Mutating a minibinder against a Desulfovibrionaceae nucleotidyltransferase family protein

The target was a nucleotidyltransferase family protein from Desulfovibrionaceae.

Target sequence: MINDGIAERHKKTLFKILADCPKVKQVILFGSRAMGSYTTQSDIDIALVGDELTLTDQTKILDAIEQTNIPQKVDIVLCRTISSDELLNHIEEFGVEWDVFVGVRG

Starting minibinder: SENFIKGMALYLIANDPLIKEQHELVVQELRRLVGEAKRAGKTEEEIEEIIRKYAKILIQLIEKKLEPFAPRAEIQRVLVPYITRILKKLAYQQ

In silico complex, binder last:
Amino acid sequence: MINDGIAERHKKTLFKILADCPKVKQVILFGSRAMGSYTTQSDIDIALVGDELTLTDQTKILDAIEQTNIPQKVDIVLCRTISSDELLNHIEEFGVEWDVFVGVRG
Amino acid sequence: SENFIKGMALYLIANDPLIKEQHELVVQELRRLVGEAKRAGKTEEEIEEIIRKYAKILIQLIEKKLEPFAPRAEIQRVLVPYITRILKKLAYQQ
């Protein structure tokens, strides 16, 4: 169990939104919450893995999240659109995969 | 101030590797989507809403860099209309 400071009900809400997009193959928490340097008010930084994900998918996911009661700002990036080695290496080294999301879906 | 936030946003779009790359991808996709929306007869308001949704991809990244220098609410108030206008101009240039 990883202590990321995110309420379980909000994680479940995020899982439902992300599961509605079958192009999402993996969900990775990164940034301060993945590194344990967060405050209660820190953003929730999420990287999505999926070769078929588009910017349109990203806008729909962001819109759906905006309509929730999650109090923190949720930032979404698509791994396939990132060419910065520094960010990709950070996600690989310090990112926390939400295995329950991927494992439950098969 | 507004001028500071706008200037820093332009600086980041030009110089921050992630923001620059995401900006280029957003502009490329918006050119396609705006062309389709025009052919489908969508209103100017509907087209601007499409562009505003894509601006949010960039604003989330820019805001993170500007948070030490200005309140989040002020960054959003300034950048939502400003970035939307920049993207609209670029999307209409084929």

All structures and effects here were computed, not measured, and each outcome came from comparing the predicted interfaces of two designs.

Step 1 made I57V in the starting design, the first incumbent, and the modelled interaction got much weaker. Ile57, on the binder's third helix, had rested against the target's Leu55, Gln58 and Thr59, whereas valine reached only Gln58. Valine is just one carbon smaller, but that carbon was apparently needed to span this patch of target helix.

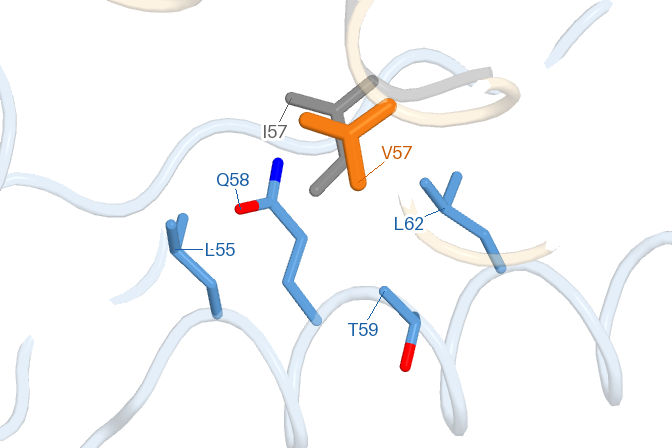
I57V beside target Leu55, Gln58, Thr59 and Leu62, with the old side chain gray, the new one orange and target residues blue. Only one of the repeated predictions is pictured each time, with dashes for its possible hydrogen bonds; a bond that most other predictions lack is treated as absent in the text.

Step 2 combined E29P, E63D and E67A, which the calculation strongly disfavored. The binder's Glu63 had formed a salt bridge with target Lys73, Glu67 had sat near the like-charged target Asp43, and Glu29 had only grazed target Leu55 and Thr56. The variant could not be placed reliably. A proline disrupting the second helix was a plausible cause, though it was not tested separately.

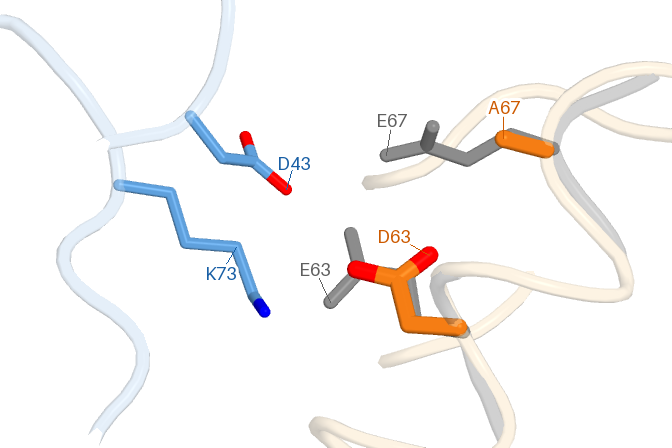
E63D and E67A near target Asp43 and Lys73, with the variant laid onto the earlier design's pose.

L25Q, I57L and Q60N, in step 3, were predicted to diminish binding sharply. The binder's Leu25 had leaned on target Thr81, while Gln60 had hydrogen bonded to target Lys73 and the backbone of Ile76. Making the first polar, shortening the second and reshaping Ile57 disturbed several parts of the interface at once. With no trustworthy complex to inspect, the blame could not be divided.

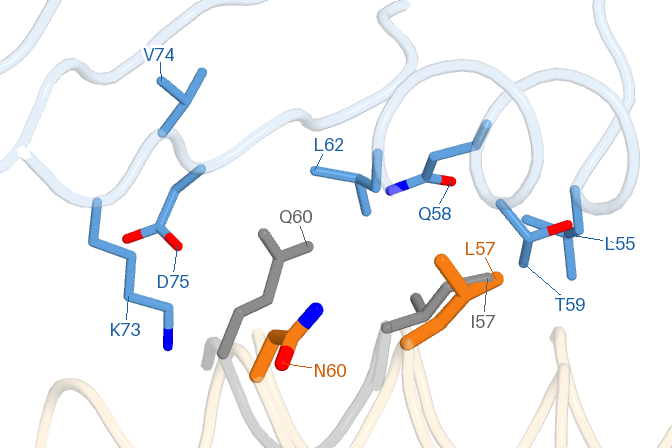
I57L and Q60N near target Leu55, Gln58, Thr59, Lys73 and Asp75.

Step 4 tried Q60A alone, giving what was expected to be a weaker binder. Alanine only brushed the target's Lys73 and Asp75, and the hydrogen bonds to Lys73 and Ile76 disappeared. Ile76 lies in a target strand, and glutamine probably suited the spot because its amide could reach and pair with that backbone.

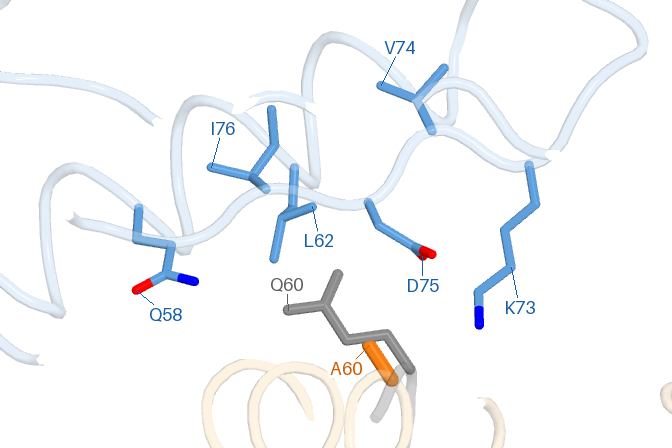
Q60A with target Lys73, Val74, Asp75 and Ile76.

With K64G, E67H and R72K in step 5, the modelled interaction became far weaker. The binder's Lys64 had made salt bridges with the target's Asp43, Asp45 and Asp75, and Arg72, on the fourth helix, had paired with Asp43 and lain against Lys73. No dependable arrangement emerged. Glycine removed the charge facing that acidic cluster and tends to loosen helices, which made K64G a suspect without isolating it.

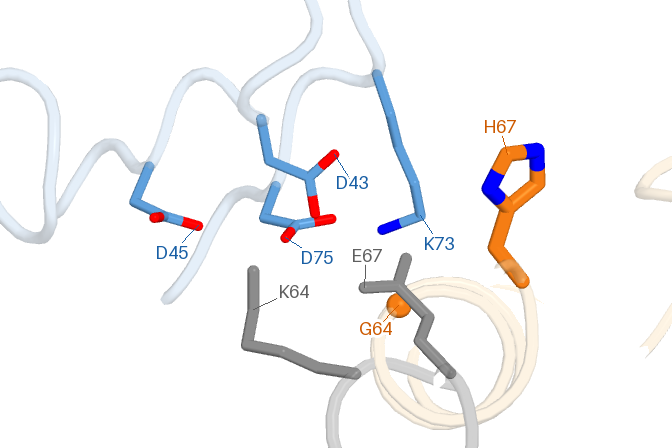
K64G and E67H near target Asp43, Asp45, Lys73 and Asp75.

Step 6 brought Q22I, Y54R and R72E, and the result was expected to be a much weaker binder. The binder's Gln22 had hydrogen bonded to target Thr81, including its backbone. Tyr54 had bonded similarly to target Thr56 while covering Leu55 and Thr59. The docking became uncertain. Losing the amide, losing the ring or putting an acid near target Asp43 could each have contributed.

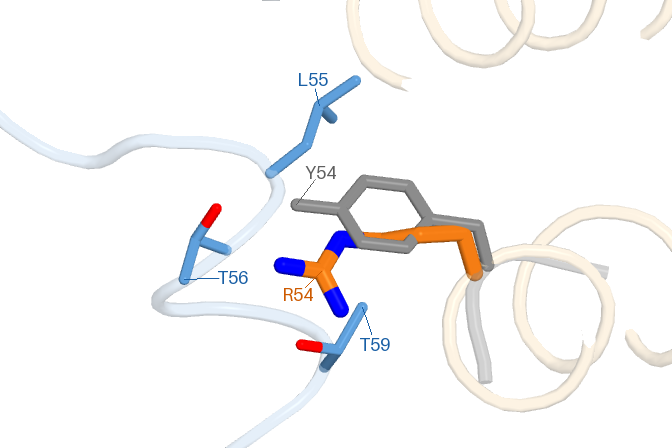
Y54R near target Leu55, Thr56 and Thr59, with the variant laid onto the earlier design's pose.

In step 7, L25D was heavily disfavored by the calculation. Leucine on the binder's second helix had supplied a nonpolar surface for target Thr81, and with aspartate there the model found no convincing complex. A short, charged side chain probably paid dearly for being shielded from water in a place that suited a hydrocarbon.

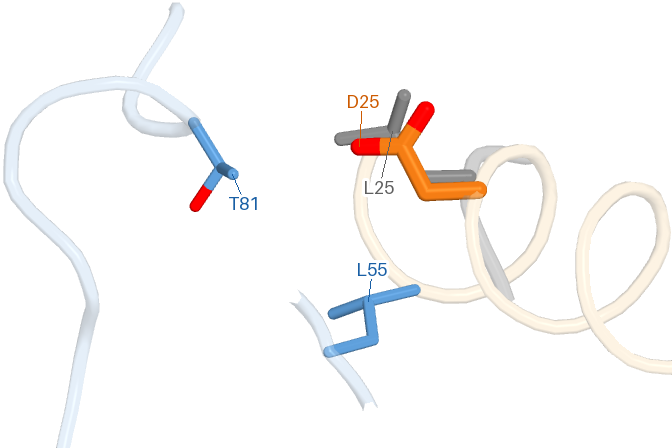
L25D beside target Leu55 and Thr81.

Step 8, E21V, left predicted binding about the same. The binder's Glu21 had touched target Ile82 and Ser83 and hydrogen bonded to the latter; valine only rested on Ser83. Elsewhere, binder Pro17 gained a backbone hydrogen bond to Ser83, and Gln60 lost its bond to target Lys73. The glutamate's bonds seemed replaceable, and the starting design remained the incumbent.

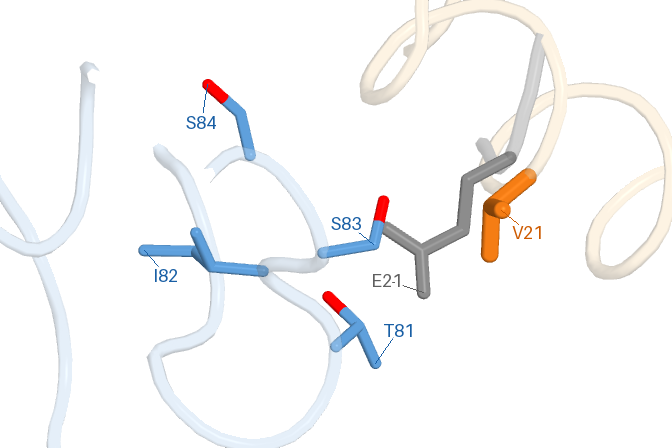
E21V with target Thr81, Ile82, Ser83 and Ser84.

For step 9 the mutations were E21D, E29R and K64R, and the modelled interaction weakened greatly. They shortened the acid by target Ser83, reversed a charge near target Leu55 and put a bulkier cation at the target's aspartate cluster. The binder's position could no longer be predicted with confidence. Keeping a positive charge at 64 was not enough in this combination, although arginine itself may not have been responsible.

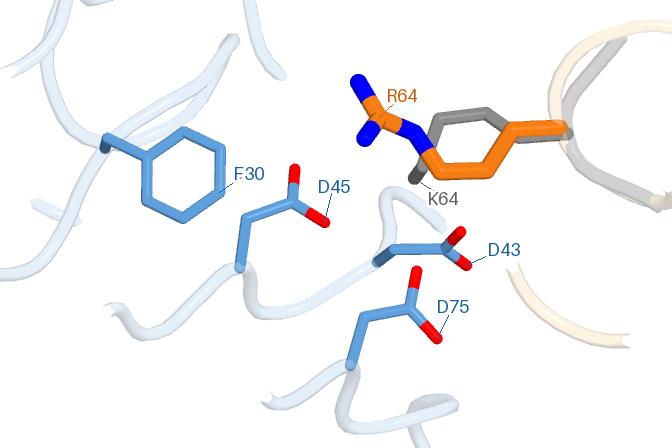
K64R near target Phe30, Asp43, Asp45 and Asp75, with the variant laid onto the earlier design's pose.

Step 10 joined I57V, L61P and E67Q, a set predicted to diminish binding severely. The binder's Leu61 had only skimmed target Val77, but it sat between Gln60 and Lys64, where proline could distort the helix presenting both. I57V had already been costly alone. No credible complex formed, so any benefit from removing the charge near target Asp43 could not be seen.

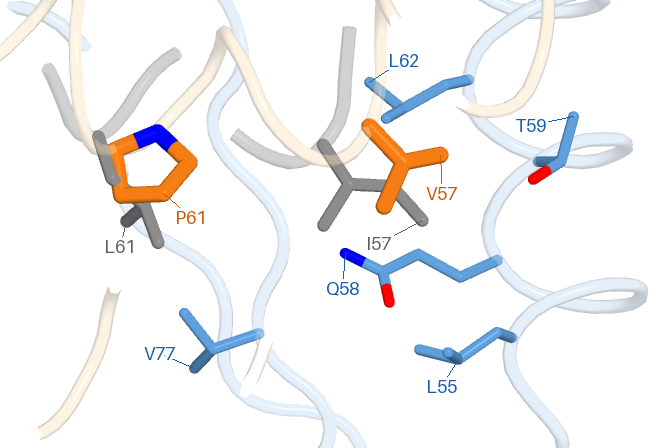
I57V and L61P near target Leu55, Gln58, Thr59, Leu62 and Val77.

Step 11 introduced A14E, Y54H and E63D, and the design was expected to be a stronger binder. His54 kept the contacts with target Leu55 and Thr59 and a hydrogen bond to Thr56, trading the bond to that residue's backbone for packing against it. The binder's Asp63 still touched target Lys73 but lost the salt bridge, and binder Arg72 now lay near that like-charged lysine. Position 14, on the first helix, had no lasting target contact before or after. These contacts did not explain the gain. All three mutations went into the new incumbent.

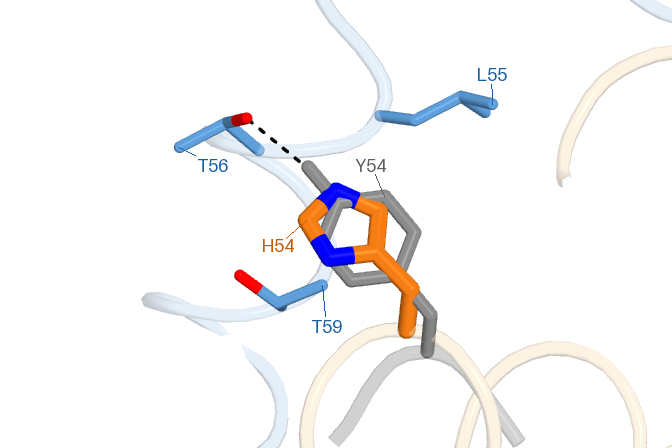
Y54H with target Leu55, Thr56 and Thr59.

K53Q, K56Y and Q60S made up step 12, which the calculation disfavored by a wide margin. In the incumbent, binder Lys53 and Lys56 both formed salt bridges with the target's Asp63, and Lys56 also reached Glu66. The variant had no well-defined position on the target. It had lost both cations facing this acidic stretch of helix, and serine was probably too short to replace Gln60 at the target strand.

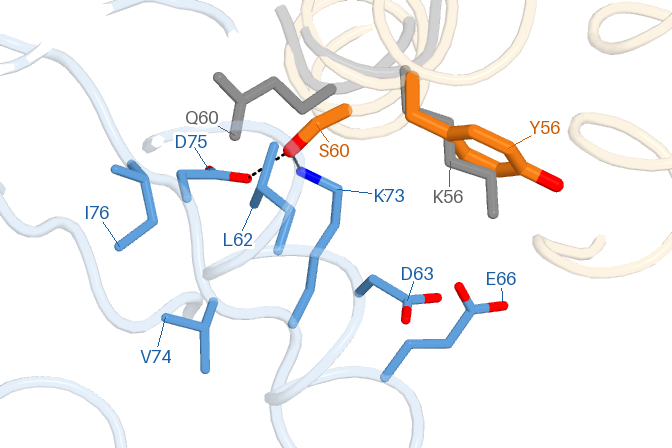
Q60S and K56Y near target Asp63, Glu66, Lys73, Asp75 and Ile76.

Step 13 tested E29L, Q60I and D63H, and again the modelled interaction got much weaker. In the incumbent, binder Glu29 lay against target Leu55, and binder Asp63 against target Lys73. The new complex was too uncertain to read. Isoleucine cannot make glutamine's side-chain hydrogen bonds, so the loss was consistent with Q60A, but the other mutations may have added to it.

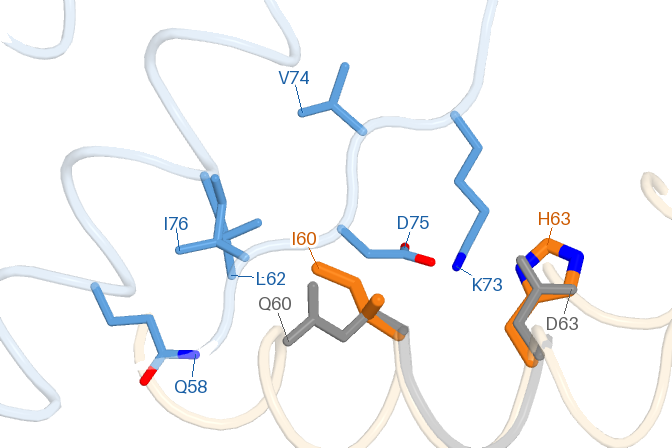
Q60I and D63H near target Lys73, Val74, Asp75 and Ile76, with the variant laid onto the earlier design's pose.

Q22Y, in step 14, was predicted to diminish binding greatly. Tyrosine kept a hydrogen bond to target Thr81, packed against it and Leu55, and bonded to the backbone of Leu78. However, the bond to the Thr81 backbone was gone, and binder Glu21 no longer rested on target Ser83. The new contacts did not compensate, perhaps because the ring disturbed how the second helix sat.

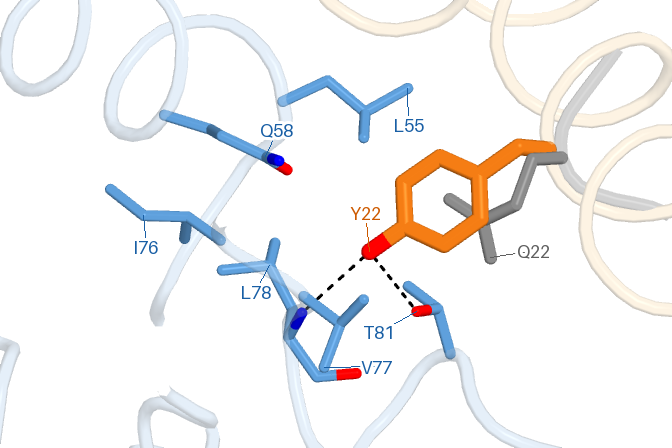
Q22Y among target Leu55, Gln58, Ile76, Val77, Leu78 and Thr81.

Step 15 made K6E, and the modelled interaction got stronger. Neither lysine nor glutamate at this position on the binder's first helix made a persistent contact with the target, so the contacts offered no explanation. An indirect effect on the binder's own fold was possible. K6E was carried forward, and this design became the incumbent.

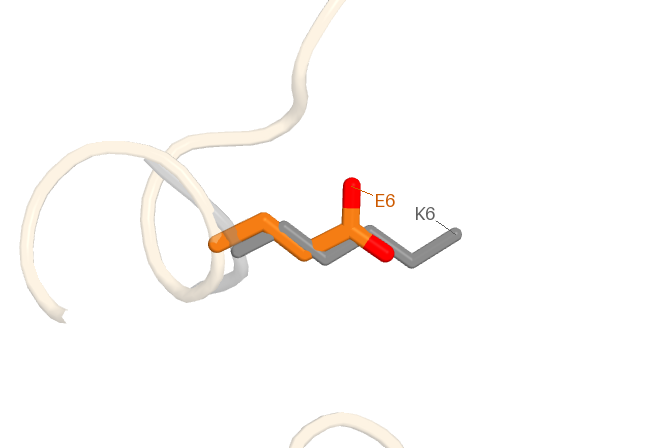
K6E, with no target residue close enough to be drawn.

Step 16 applied H54Y, A70V and E74A, and the calculation showed no real preference. Tyrosine regained its hydrogen bond to the backbone of target Thr56, while binder Lys53 and Lys56 lost their salt bridges to target Asp63. Binder positions 70, in a loop, and 74, on the fourth helix, had no regular target contact either way. Those salt bridges seemed dispensable here, or their loss was offset. The incumbent stayed.

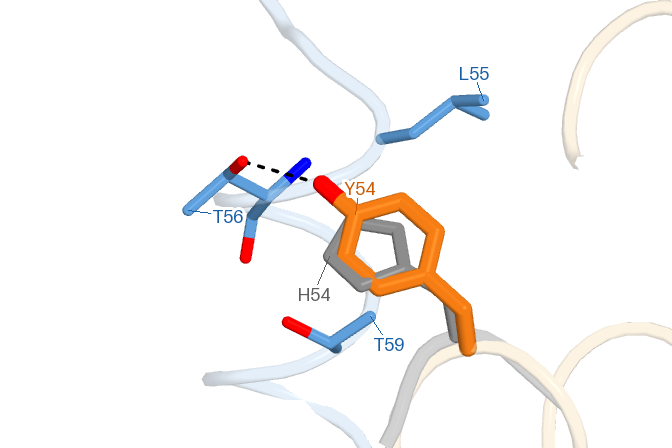
H54Y beside target Leu55, Thr56 and Thr59.

Step 17 tried Q22I by itself, yielding what was expected to be a far weaker binder. Isoleucine lost the hydrogen bonds to target Thr81 and hardly reached it. Binder Leu18 also came off target Leu87, and Glu21 stopped packing on Ser83. Taken with Q22Y, this suggested that glutamine's bond to the Thr81 backbone helped seat the second helix.

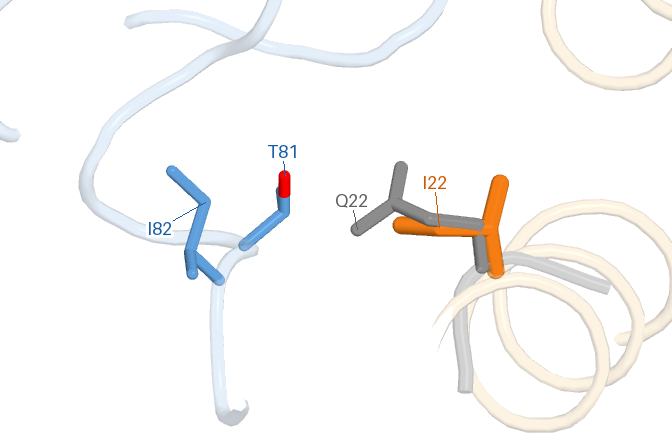
Q22I beside target Thr81 and Ile82.

In step 18, H54Y alone left the modelled interaction essentially unchanged, and histidine was retained. Both rings covered target Leu55 and Thr59 and hydrogen bonded to Thr56, which probably made them interchangeable. This also suggested that the gain in step 11 owed more to A14E, E63D or their combination than to Y54H.

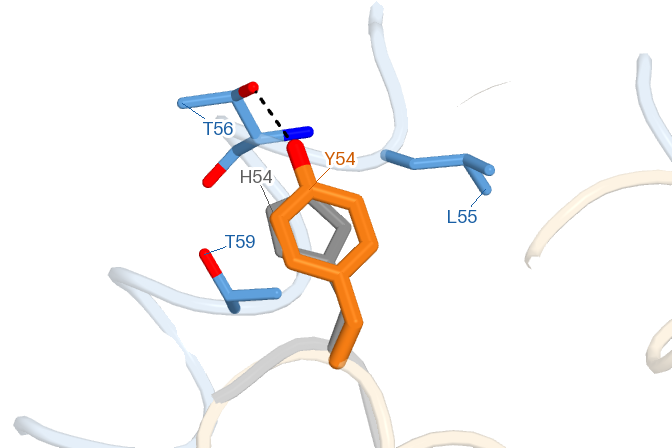
H54Y with target Leu55, Thr56 and Thr59.

Step 19, I57L, was predicted to diminish binding. Leucine touched the same target residues as isoleucine, Leu55, Gln58 and Thr59, but binder His54 lost its contact with Leu55 and its hydrogen bond to Thr56. Binder Lys56 also lost its salt bridge to target Asp63. Since valine was smaller and leucine branched differently, both size and shape appeared to matter at 57.

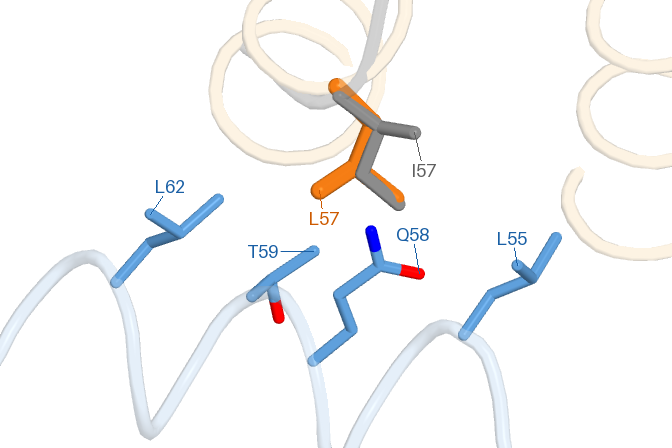
I57L with target Leu55, Gln58, Thr59 and Leu62.

The best design overall was the incumbent from step 15, carrying K6E, A14E, Y54H and E63D. It had a confidently modelled interface and was expected to be a much stronger binder than the start.

Final sequence: SENFIEGMALYLIENDPLIKEQHELVVQELRRLVGEAKRAGKTEEEIEEIIRKHAKILIQLIDKKLEPFAPRAEIQRVLVPYITRILKKLAYQQ

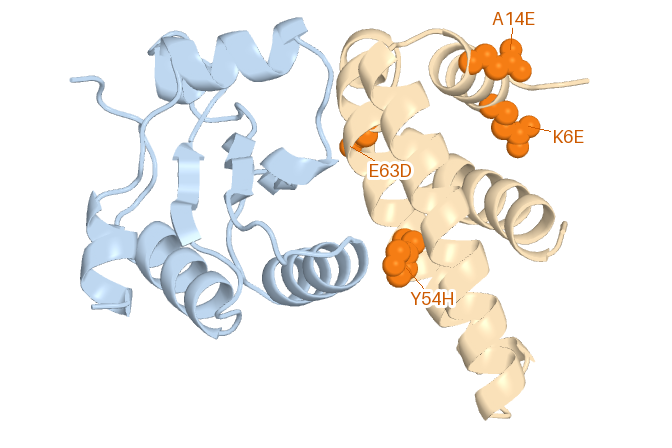
The whole final complex, with the target pale blue, the binder pale orange and the side chains that differ from the start shown as orange spheres.

For this target, the predictions favored preserving a closely fitted core on the binder's second and third helices. Single mutations supported isoleucine at 57 against target Leu55, Gln58 and Thr59, glutamine at 22 bonding to Thr81, leucine at 25 beside that same threonine, and glutamine at 60 reaching the strand at Ile76. Position 54 accepted histidine or tyrosine, both rings able to hydrogen bond to target Thr56, and position 21 tolerated valine.

The favored designs also kept Lys64 at the target's Asp43, Asp45 and Asp75, and Lys53 and Lys56 facing its Asp63 and Glu66, although these lysines were only ever changed alongside other residues. Glutamate at binder position 6 was favored alone, and Glu14 and Asp63 as part of a group, for reasons the contacts did not reveal. The calculations argued against shrinking or reshaping Ile57, replacing either glutamine, or putting an acid at 25, and, less directly, against proline or glycine within the contacting helices.